The target was an SH3 domain-containing protein from Micrococcales: MAIEQVPLREQAHSLGPAQYGTPVHQAAEPLPVSAWIHTRTGHHHVVGVAVAWTSKAARIRYTDDHGREGYAWVWANAVTRR

The starting binder was an antibody Fv: VH: QVQLVQSGAEVKKPGSSVKVSCKASGGTLSDHFVSWVRQAPGQGLEWMGWIIPADGFPNYAQKFQGRVIITADESSNTAYMELNSLKSEDTAVYYCAKEEHEFDPSSSSLDLRLKVIWGQGTMVTVSS VL: DIVLTQTPLSLPVSLGDQASISCRSSQSLEYGGGETQFHWYLQKPGQSPKLLIYKVSNRASGVPDRFSGSGSGTDFTLKISRVEAEDLGVYFCSQKLSPSQVTFGAGTKLELK

In silico complex, binder last:
């Protein structure tokens, strides 16, 4: 049995509570979006869903290149509805 | 009431560098998209890059990659654009623009509002 | 990489005329059937550009309702129902398909005949 080891370095930079602010609105249903996330290797375009947002940021659930779910809070200007 | 005030006009020789500042008053730059756009005399607009000061990670247009450095100083509420290896073709008015991208918090559909505030522009003349 | 082609480049008008400005993108700006990051700016003589219309059809704050935007895919239009003197200047279309790629059209100069 061979199990592919997924690199840990894929972690996206996520905004903290002081940056994304309040109030936080939880999506009743996940909303289809695309977004730009930032990692150690630069900006990456991802397809996923918005699960929460504030006036200036959204929390994105996306799938990485290895099929794992990732979460990141990103600025509003990095998000596009699909 | 946000205003962006840019540094004054500059005259430069080919091969030198210029650093233009963009200071905000009446609001913060930190969590907003700050873009740099130039306009050569009698020409259209050309995007150079952007930064969100709180993130500190700029993005550059491919044309300027390697020659432009965009930075920000949150403590002084100021963004900067430095253009290196100047040529006469770099003679232009350089603008900063603050792009306020905000979701309507009462919307269930992620409605984005956009407001853009421009600096007054900085004329950079490159001549020998 | 995305080219925006504006037509016409110069649009002479009389005050009170209807004006129409076209902008065509070299590729579709629709992102899987979603929102389109396509905007119009006006630059009056001696001034910085100002946002006029955002996301195809939304008027920016303070923009009179004689301005309207429309379009989808690759074809976008700005209309002015009755041109006033304050509307004279250069109109630019703009797109942001990705945060790392922003382009502008070459501009359309709205000027008196």
């Amino acid at each position: 049995m061979a199990i592919e080891q997924v690199p840990l370095r894929e972690q996206a930079h996520s905004l903290g509570p002081a940056q994304y602010g309040t109030p936080v609105h939880q999506a009743a249903e996940p909303l289809p979006v695309s977004a730009w996330i930032h990692t150690r290797t630069g900006h990456h375009h991802v397809v996923g869903v918005a699960v929460a947002w504030t006036s200036k940021a959204a929390r994105i659930r996306y799938t990485d290149d290895h099929g794992r779910e990732g979460y990141a809070w990103v600025w509003a200007n990095a998000v596009t509805r699909r | 009431q946000v205003q962006l005030v840019q540094s004054g006009a500059e005259v430069k020789k080919p091969g030198s560098s210029v650093k233009v500042s963009c200071k905000a008053s009446g609001g913060t730059l930190s969590d907003h998209f700050v873009s740099w756009v130039r306009q050569a005399p009698g020409q259209g607009l050309e995007w150079m890059g952007w930064i969100i000061p709180a993130d500190g990670f700029p993005n550059y247009a491919q044309k300027f990659q390697g020659r432009v450095i965009i930075t920000a100083d949150e403590s002084s509420n100021t963004a900067y654009m430095e253009l290196n290896s100047l040529k006469s073709e770099d003679t232009a008015v350089y603008y900063c623009a603050k792009e306020e991208h905000e979701f309507d918090p009462s919307s269930s559909s992620l409605d984005l509002r956009l407001k853009v505030i421009w600096g007054q522009g900085t004329m950079v003349t490159v001549s020998s | 990489d995305i080219v925006l082609t504006q037509t016409p480049l110069s649009l002479p008008v009389s005050l009170g005329d209807q004006a129409s400005i076209s902008c065509r993108s070299s590729q579709s700006l629709e992102y899987g059937g979603g929102e389109t990051q396509f905007h119009w700016y006006l630059q009056k003589p001696g001034q910085s550009p100002k946002l006029l219309i955002y996301k195809v059809s939304n008027r920016a704050s303070g923009v009179p309702d004689r301005f309207s935007g429309s379009g989808s895919g690759t074809d976008f239009t700005l209309k002015i129902s009755r041109v006033e003197a304050e509307d004279l200047g250069v109109y630019f279309c703009s797109q942001k398909l990705s945060p790392s790629q922003v382009t502008f059209g070459a501009g359309t100069k709205l000027e008196l005949k």

In the starting model, the antibody covered several target strands, neighbouring loops and a short helical segment at A76 and N77. The heavy chain (HC) met K56, W75, N77, H38 and H43 through CDR-H1 and CDR-H2, while CDR-H3 lay against a largely nonpolar patch around W53, A57, A76 and V79. The light chain (LC) reached W36, H45 and R81.

Below, antibody residues always carry HC or LC, and unprefixed residues belong to the target. Numbering is sequential along each chain. All structures were computed, as was every verdict on whether binding rose, fell or held steady; nothing was measured. Each candidate was made from the best design so far, the incumbent, and its replacements were kept only if it beat that design.

HC D55->L + LC Y31->S was predicted to bind more weakly than the starting design. HC D55 had hydrogen-bonded to W75, and LC Y31 had both packed against H45 and hydrogen-bonded to it. The candidate could not be placed reliably on the target, but a leucine side chain cannot hydrogen-bond and serine lacks tyrosine's reach, so either replacement may have contributed.

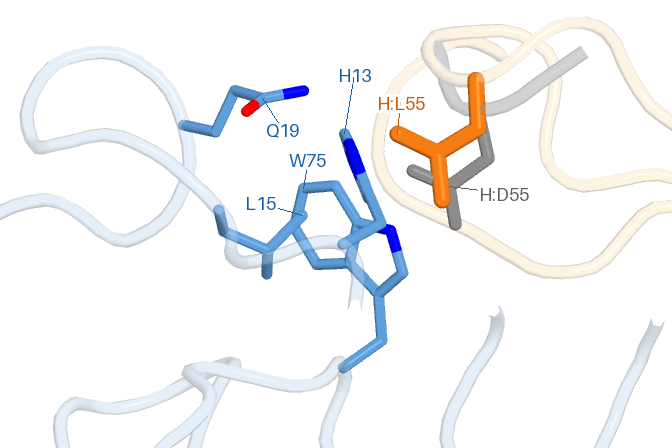
HC D55->L is shown near Q19 and W75, with the old side chain gray, the new one orange and target residues blue. Only one of the repeated predictions is pictured each time, with dashes for its possible hydrogen bonds; only those that persist from model to model count as bonds in the text.

With HC D55->N + HC P105->Q, the modelled interaction stayed about as strong. The asparagine rested against W75 without the aspartate's hydrogen bond. HC P105 had made no consistent contact, whereas the glutamine hydrogen-bonded to H25 and the P23 backbone and packed against H25, T54 and S55. Contacts also shifted elsewhere, including a new backbone hydrogen bond from LC L97 to W36. Gains and losses may have cancelled, and the starting design remained the incumbent.

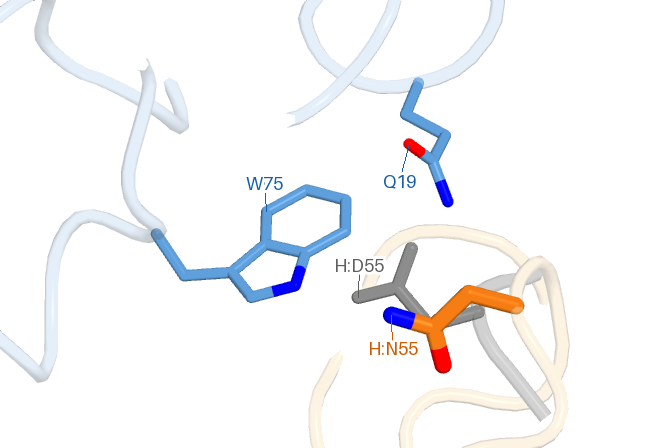
HC D55->N is drawn beside target residues Q19 and W75.

HC D31->M + HC F57->Y + HC D104->Y came out behind in the prediction. HC D31 had formed a salt bridge with K56 and touched W75, HC F57 had leaned on H38, and HC D104 had lacked a regular partner. No trustworthy pose emerged. Removing the charge opposite K56 was a plausible cost, although it could not be separated from the two new tyrosines.

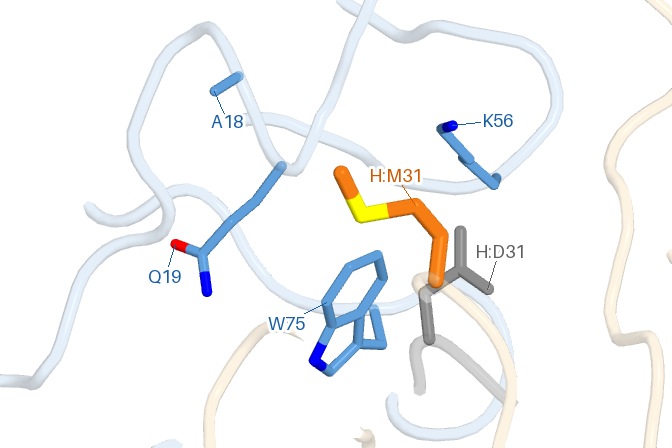
HC D31->M appears with target residues Q19, K56 and W75.

HC S109->R + LC S98->R + LC P99->S was expected to be a weaker binder. Both LC residues had sat against W36, while HC S109 had only grazed L31 and R81. The new arrangement was uncertain. Adding a long charged side chain and removing a rigid proline may have unsettled CDR-L3, and an arginine near R81 may have been repelled.

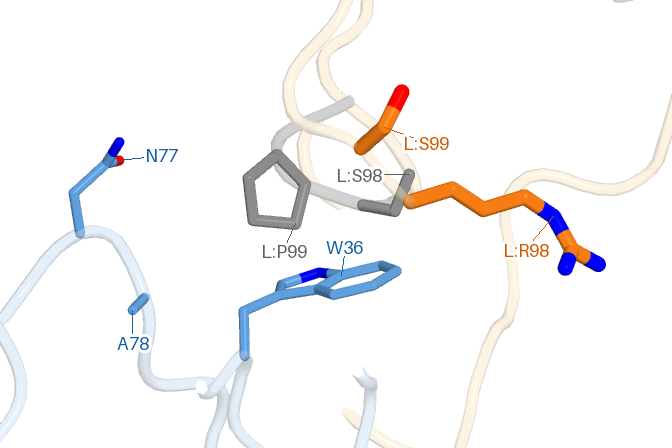
LC S98->R + LC P99->S is shown with target residues W36, N77 and A78.

The modelled interaction got weaker with LC G33->R + LC S98->K. The glycine had been just within reach of R82, and the serine had lain against W36. Without a dependable model of the complex, the cause stayed open, but this candidate too put a long cation at the W36 contact and another near a target arginine.

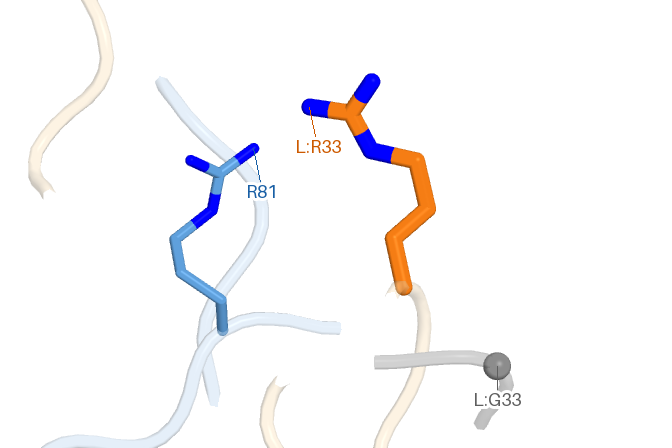
LC G33->R is drawn with target residue R81.

HC E102->H + HC P105->V + LC Y31->L came out ahead in the prediction and became the incumbent. Unlike the proline, HC V105 packed against T54 and S55 and made a backbone hydrogen bond to H25. Replacing proline frees a backbone NH and loosens the loop's geometry, which may have allowed this fit. LC L31 gave up the tyrosine's hydrogen bond but lay against both W36 and H45, while HC position 102 only brushed S55 before and after. No single replacement could be given the credit.

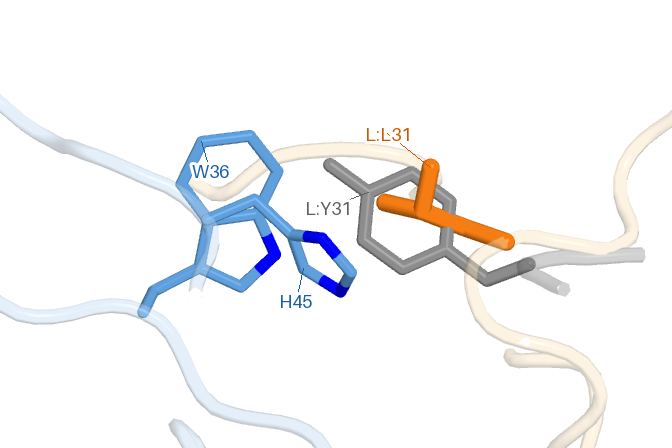
LC Y31->L appears beside target residues W36 and H45.

Against this new incumbent, HC I52->D + HC A54->Y + HC F57->N was predicted to bind more weakly. HC position 52 traded packing against W75 for a hydrogen bond to it, the tyrosine settled against Q19, and HC position 57 had no stable contact in either model. Elsewhere, the HC D31 salt bridge to K56 and the HC D55 hydrogen bond to W75 disappeared. The new contacts apparently did not repay that disturbance.

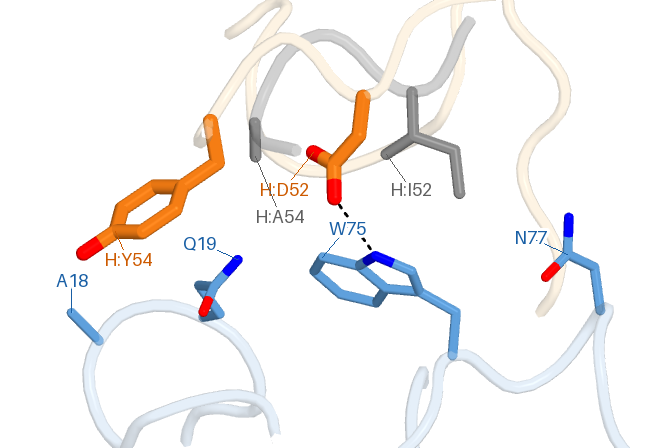
HC I52->D + HC A54->Y is shown with target residues Q19, W75 and N77.

HC D31->V alone came out behind in the prediction. Valine still packed against K56 and W75, as the aspartate had, but the salt bridge to K56 was gone. This pointed to the negative charge as the useful feature, in agreement with the earlier candidate carrying methionine here.

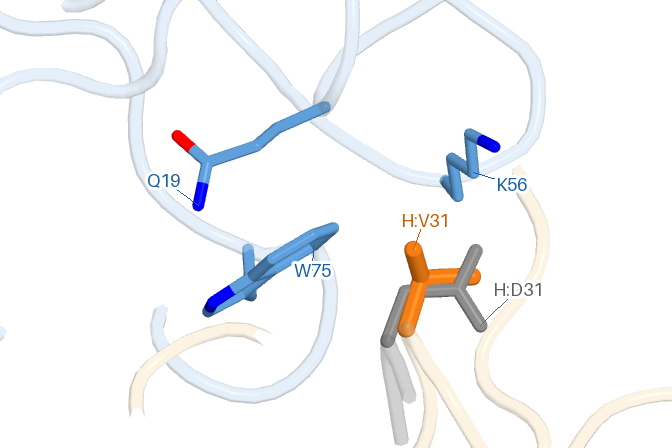
HC D31->V is drawn among target residues Q19, K56 and W75.

LC G32->R left predicted binding essentially unchanged and was not kept. The glycine had hardly reached H45 and R82, whereas the arginine lay along H45 and V47 and hydrogen-bonded to the H45 backbone. The cost of ordering a long, flexible side chain may have absorbed the benefit.

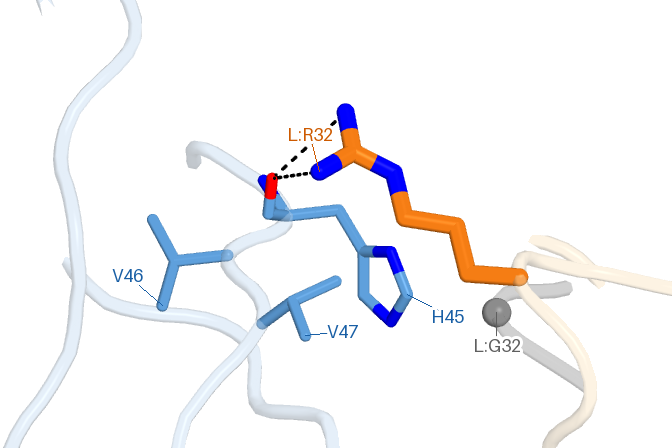
LC G32->R appears with target residues H45, V46 and V47.

HC D104->E finished about level with the incumbent in the prediction. The aspartate had only skimmed W53, and the glutamate found no lasting partner, although HC L110 picked up contact with the target's L31. Lengthening this peripheral acidic side chain seemed to matter little.

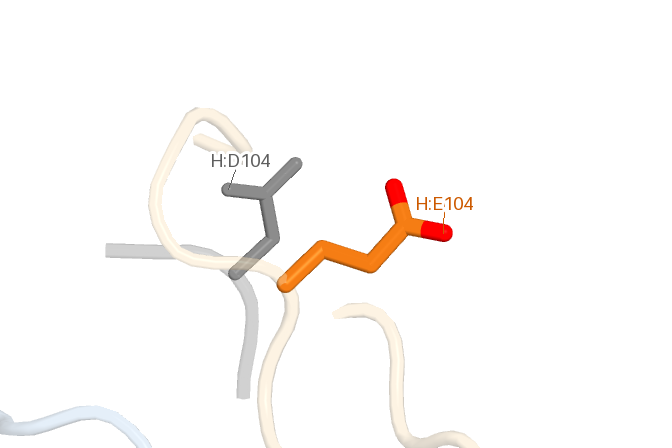
HC D104->E is shown with no target residue close enough to draw.

HC V105->P + LC G34->D + LC Q101->K was expected to be a weaker binder. Restoring proline erased the contacts with H25, T54 and S55. LC D34, replacing a marginally engaged glycine, hydrogen-bonded to S34 and H45, touched T80 and formed a salt bridge with R82, while LC position 101 stayed disengaged. Among other shifts, HC N59 lost its hydrogen bond to H43, and HC F103 left A58 and V79. The heavy-chain losses may have outweighed the aspartate's new polar network.

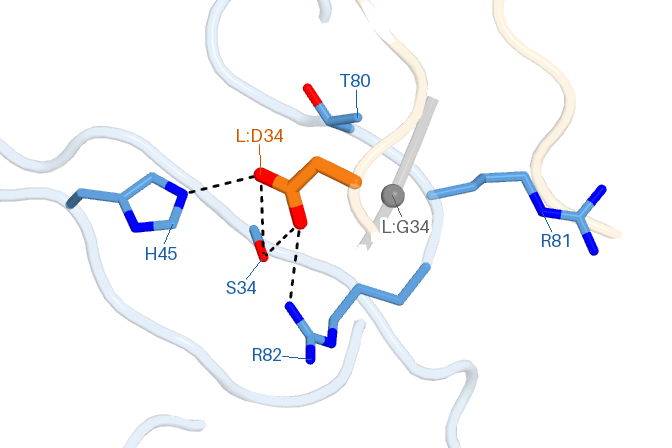
LC G34->D is drawn with target residues S34, H45, T80 and R82.

Computed binding held steady with HC S109->T. The serine had sat at the fringe of L31, W53 and R81, and the threonine made a backbone hydrogen bond to R81. Such a bond does not require threonine's extra methyl group, and the incumbent kept its serine.

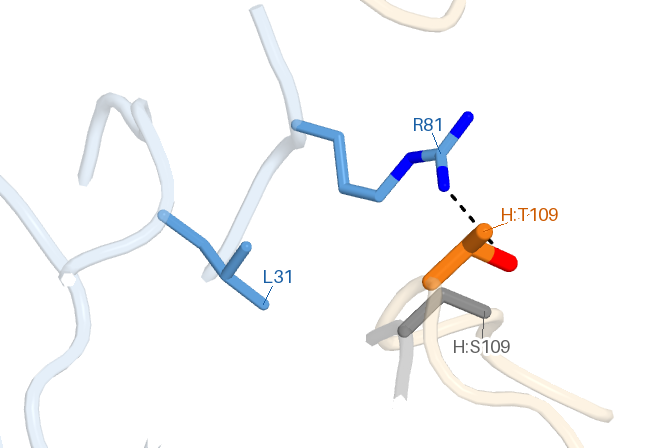
HC S109->T appears near target residues L31 and R81.

HC L110->N + HC L112->K was predicted to bind far more weakly. HC L110 had packed against W53 and R81, and HC L112 against A76. The candidate's position on the target could not be established with confidence. Asparagine probably covered the W53 ring poorly, and lysine may have brought an unpaired charge into the interface.

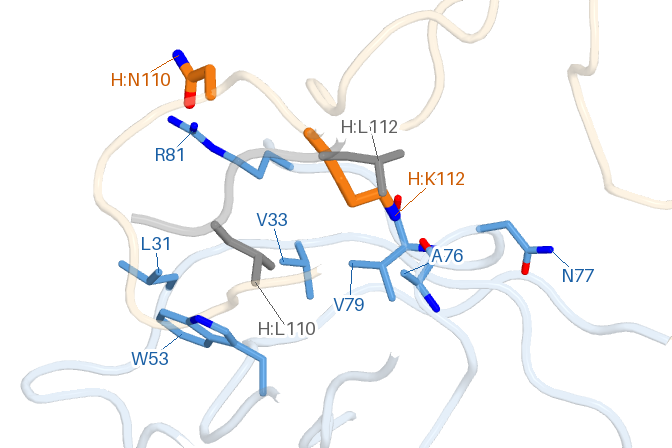
HC L110->N + HC L112->K is shown with target residues W53, A76, V79 and R81.

For HC L112->A + LC S98->G, the prediction was roughly a tie, so the incumbent stood. Alanine lost the leucine's contact with A76, and glycine retained only a trace of the serine's contact with W36. Neither original side chain seemed essential. The earlier setbacks involving these positions therefore more likely came from the incoming charges or the accompanying replacements.

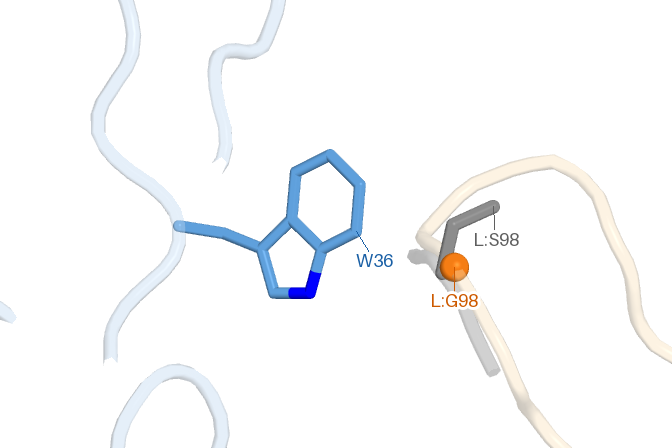
LC S98->G is drawn beside target residue W36.

With HC F103->L + HC L112->Q, the modelled interaction got much stronger, and both replacements passed into the incumbent. HC L103 no longer reached A58 or V79, but kept the packing against W53, S55, A57 and A76 and the main-chain hydrogen bond with S55. HC Q112 exchanged simple contact with A76 for hydrogen bonds to the backbones of A76 and V79. HC D104 also gained a backbone hydrogen bond to W53, and LC Q37 met T80. A neutral amide suits exposed backbone groups, and the smaller leucine may have made room for it, though neither replacement was tried alone.

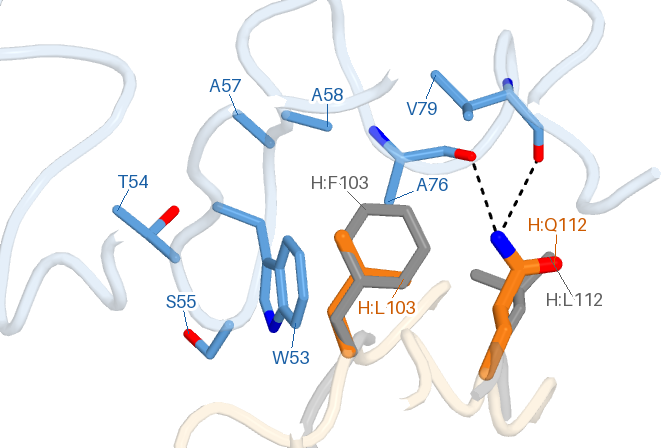
HC F103->L + HC L112->Q appears with target residues W53, S55, A76 and V79.

HC V105->L + LC G34->D came out far behind that design in the prediction. The leucine lay against the target's L31 and W53, abandoning the valine's contacts with H25, T54 and S55. Meanwhile HC L103, HC D104 and HC L110 all lost their hold on W53, suggesting that the larger side chain had displaced its neighbours. LC D34 hydrogen-bonded to S34, but having appeared in two losing candidates, it could not be cleared of blame.

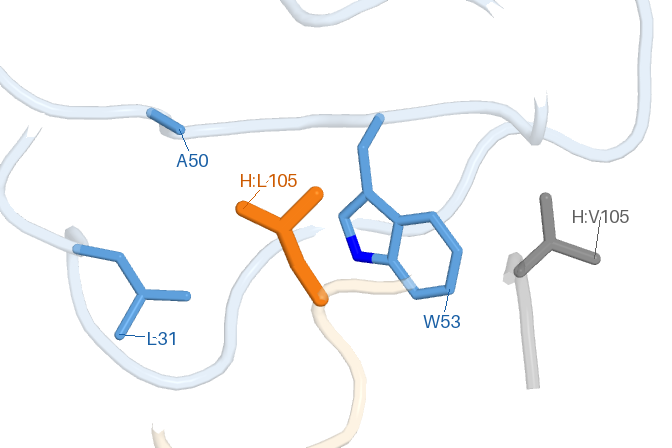
HC V105->L is shown with target residues L31, A50 and W53.

HC F33->Q was predicted to bind more tightly and was carried forward. The phenylalanine had merely rested against N77, whereas the glutamine hydrogen-bonded to it. As the only replacement, it earned the credit, probably because an amide complemented the polar asparagine better than an aromatic ring did.

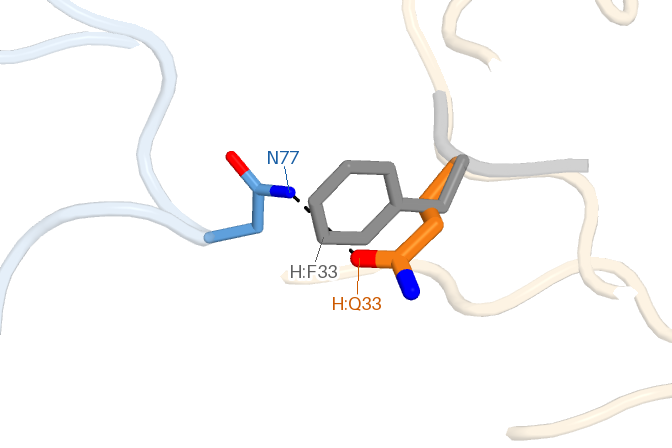
HC F33->Q is drawn beside target residue N77.

HC L103->M + HC S109->L + HC L110->Y was expected to be a weaker binder than the updated incumbent. Methionine added contacts with K56 and A58. HC position 109 lost the backbone hydrogen bond to R81 that its serine had by then formed. The tyrosine made such a bond itself and packed against the target's L31 and R81, but let go of W53. The HC D104 bond to W53 and the HC D111 salt bridge with R81 also vanished, so a looser grip on those two target residues was a likely cause.

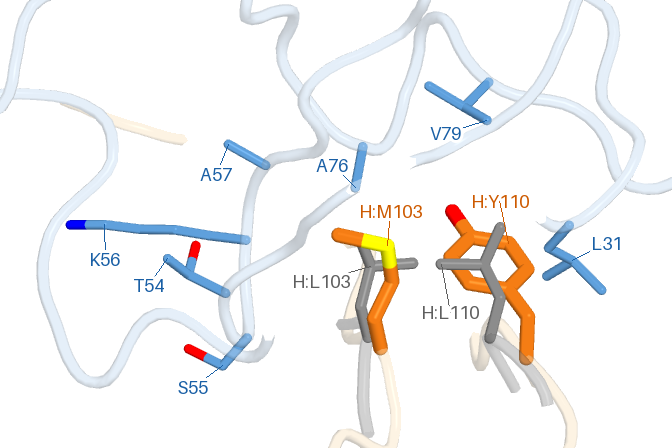
HC L103->M + HC L110->Y appears with target residues L31, S55, K56, A57 and A76.

The best design overall thus carried HC F33->Q + HC E102->H + HC F103->L + HC P105->V + HC L112->Q + LC Y31->L. It had a confidently modelled interface and was predicted to bind far more tightly than the start.

Its sequence was: VH: QVQLVQSGAEVKKPGSSVKVSCKASGGTLSDHQVSWVRQAPGQGLEWMGWIIPADGFPNYAQKFQGRVIITADESSNTAYMELNSLKSEDTAVYYCAKEEHHLDVSSSSLDQRLKVIWGQGTMVTVSS VL: DIVLTQTPLSLPVSLGDQASISCRSSQSLELGGGETQFHWYLQKPGQSPKLLIYKVSNRASGVPDRFSGSGSGTDFTLKISRVEAEDLGVYFCSQKLSPSQVTFGAGTKLELK

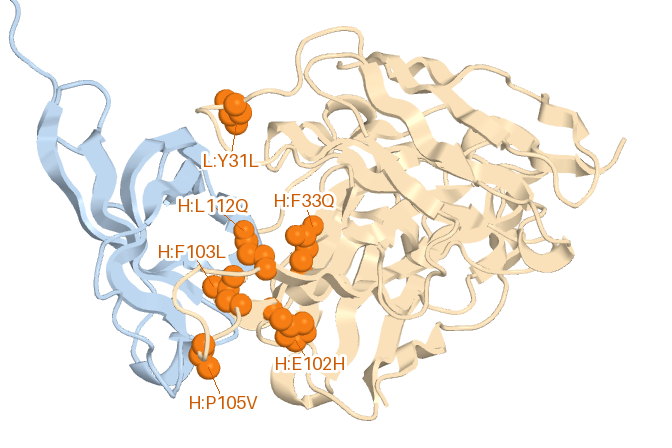
The whole final complex is shown with the target pale blue, the binder pale orange and the side chains that differ from the start as orange spheres.

Overall, the predictions favored a CDR-H3 with moderately sized aliphatic side chains: HC L103 and HC L110 against W53, and HC V105 against T54 and S55, supported by backbone hydrogen bonds. Around these they favored matched polar partners, namely an acid at HC 31 for K56, glutamine at HC 33 for N77, and glutamine at HC 112 for the backbone near V79. Of these preferences, only those at HC 31 and HC 33 were isolated by single replacements. The preferred design also held W75 with HC I52 and HC D55, covered W36 with LC L31 and LC P99, and paired R81 with the acids HC D111 and LC E35.

The predictions went against candidates that removed the charge facing K56, disrupted the contacts around W75, or pulled HC 110 away from W53. They also disfavored combinations that put proline back or introduced leucine at HC 105, or placed long cations at LC 33, LC 98, HC 109 or HC 112. Extra contacts alone often brought no predicted gain, especially when established ones were lost in exchange.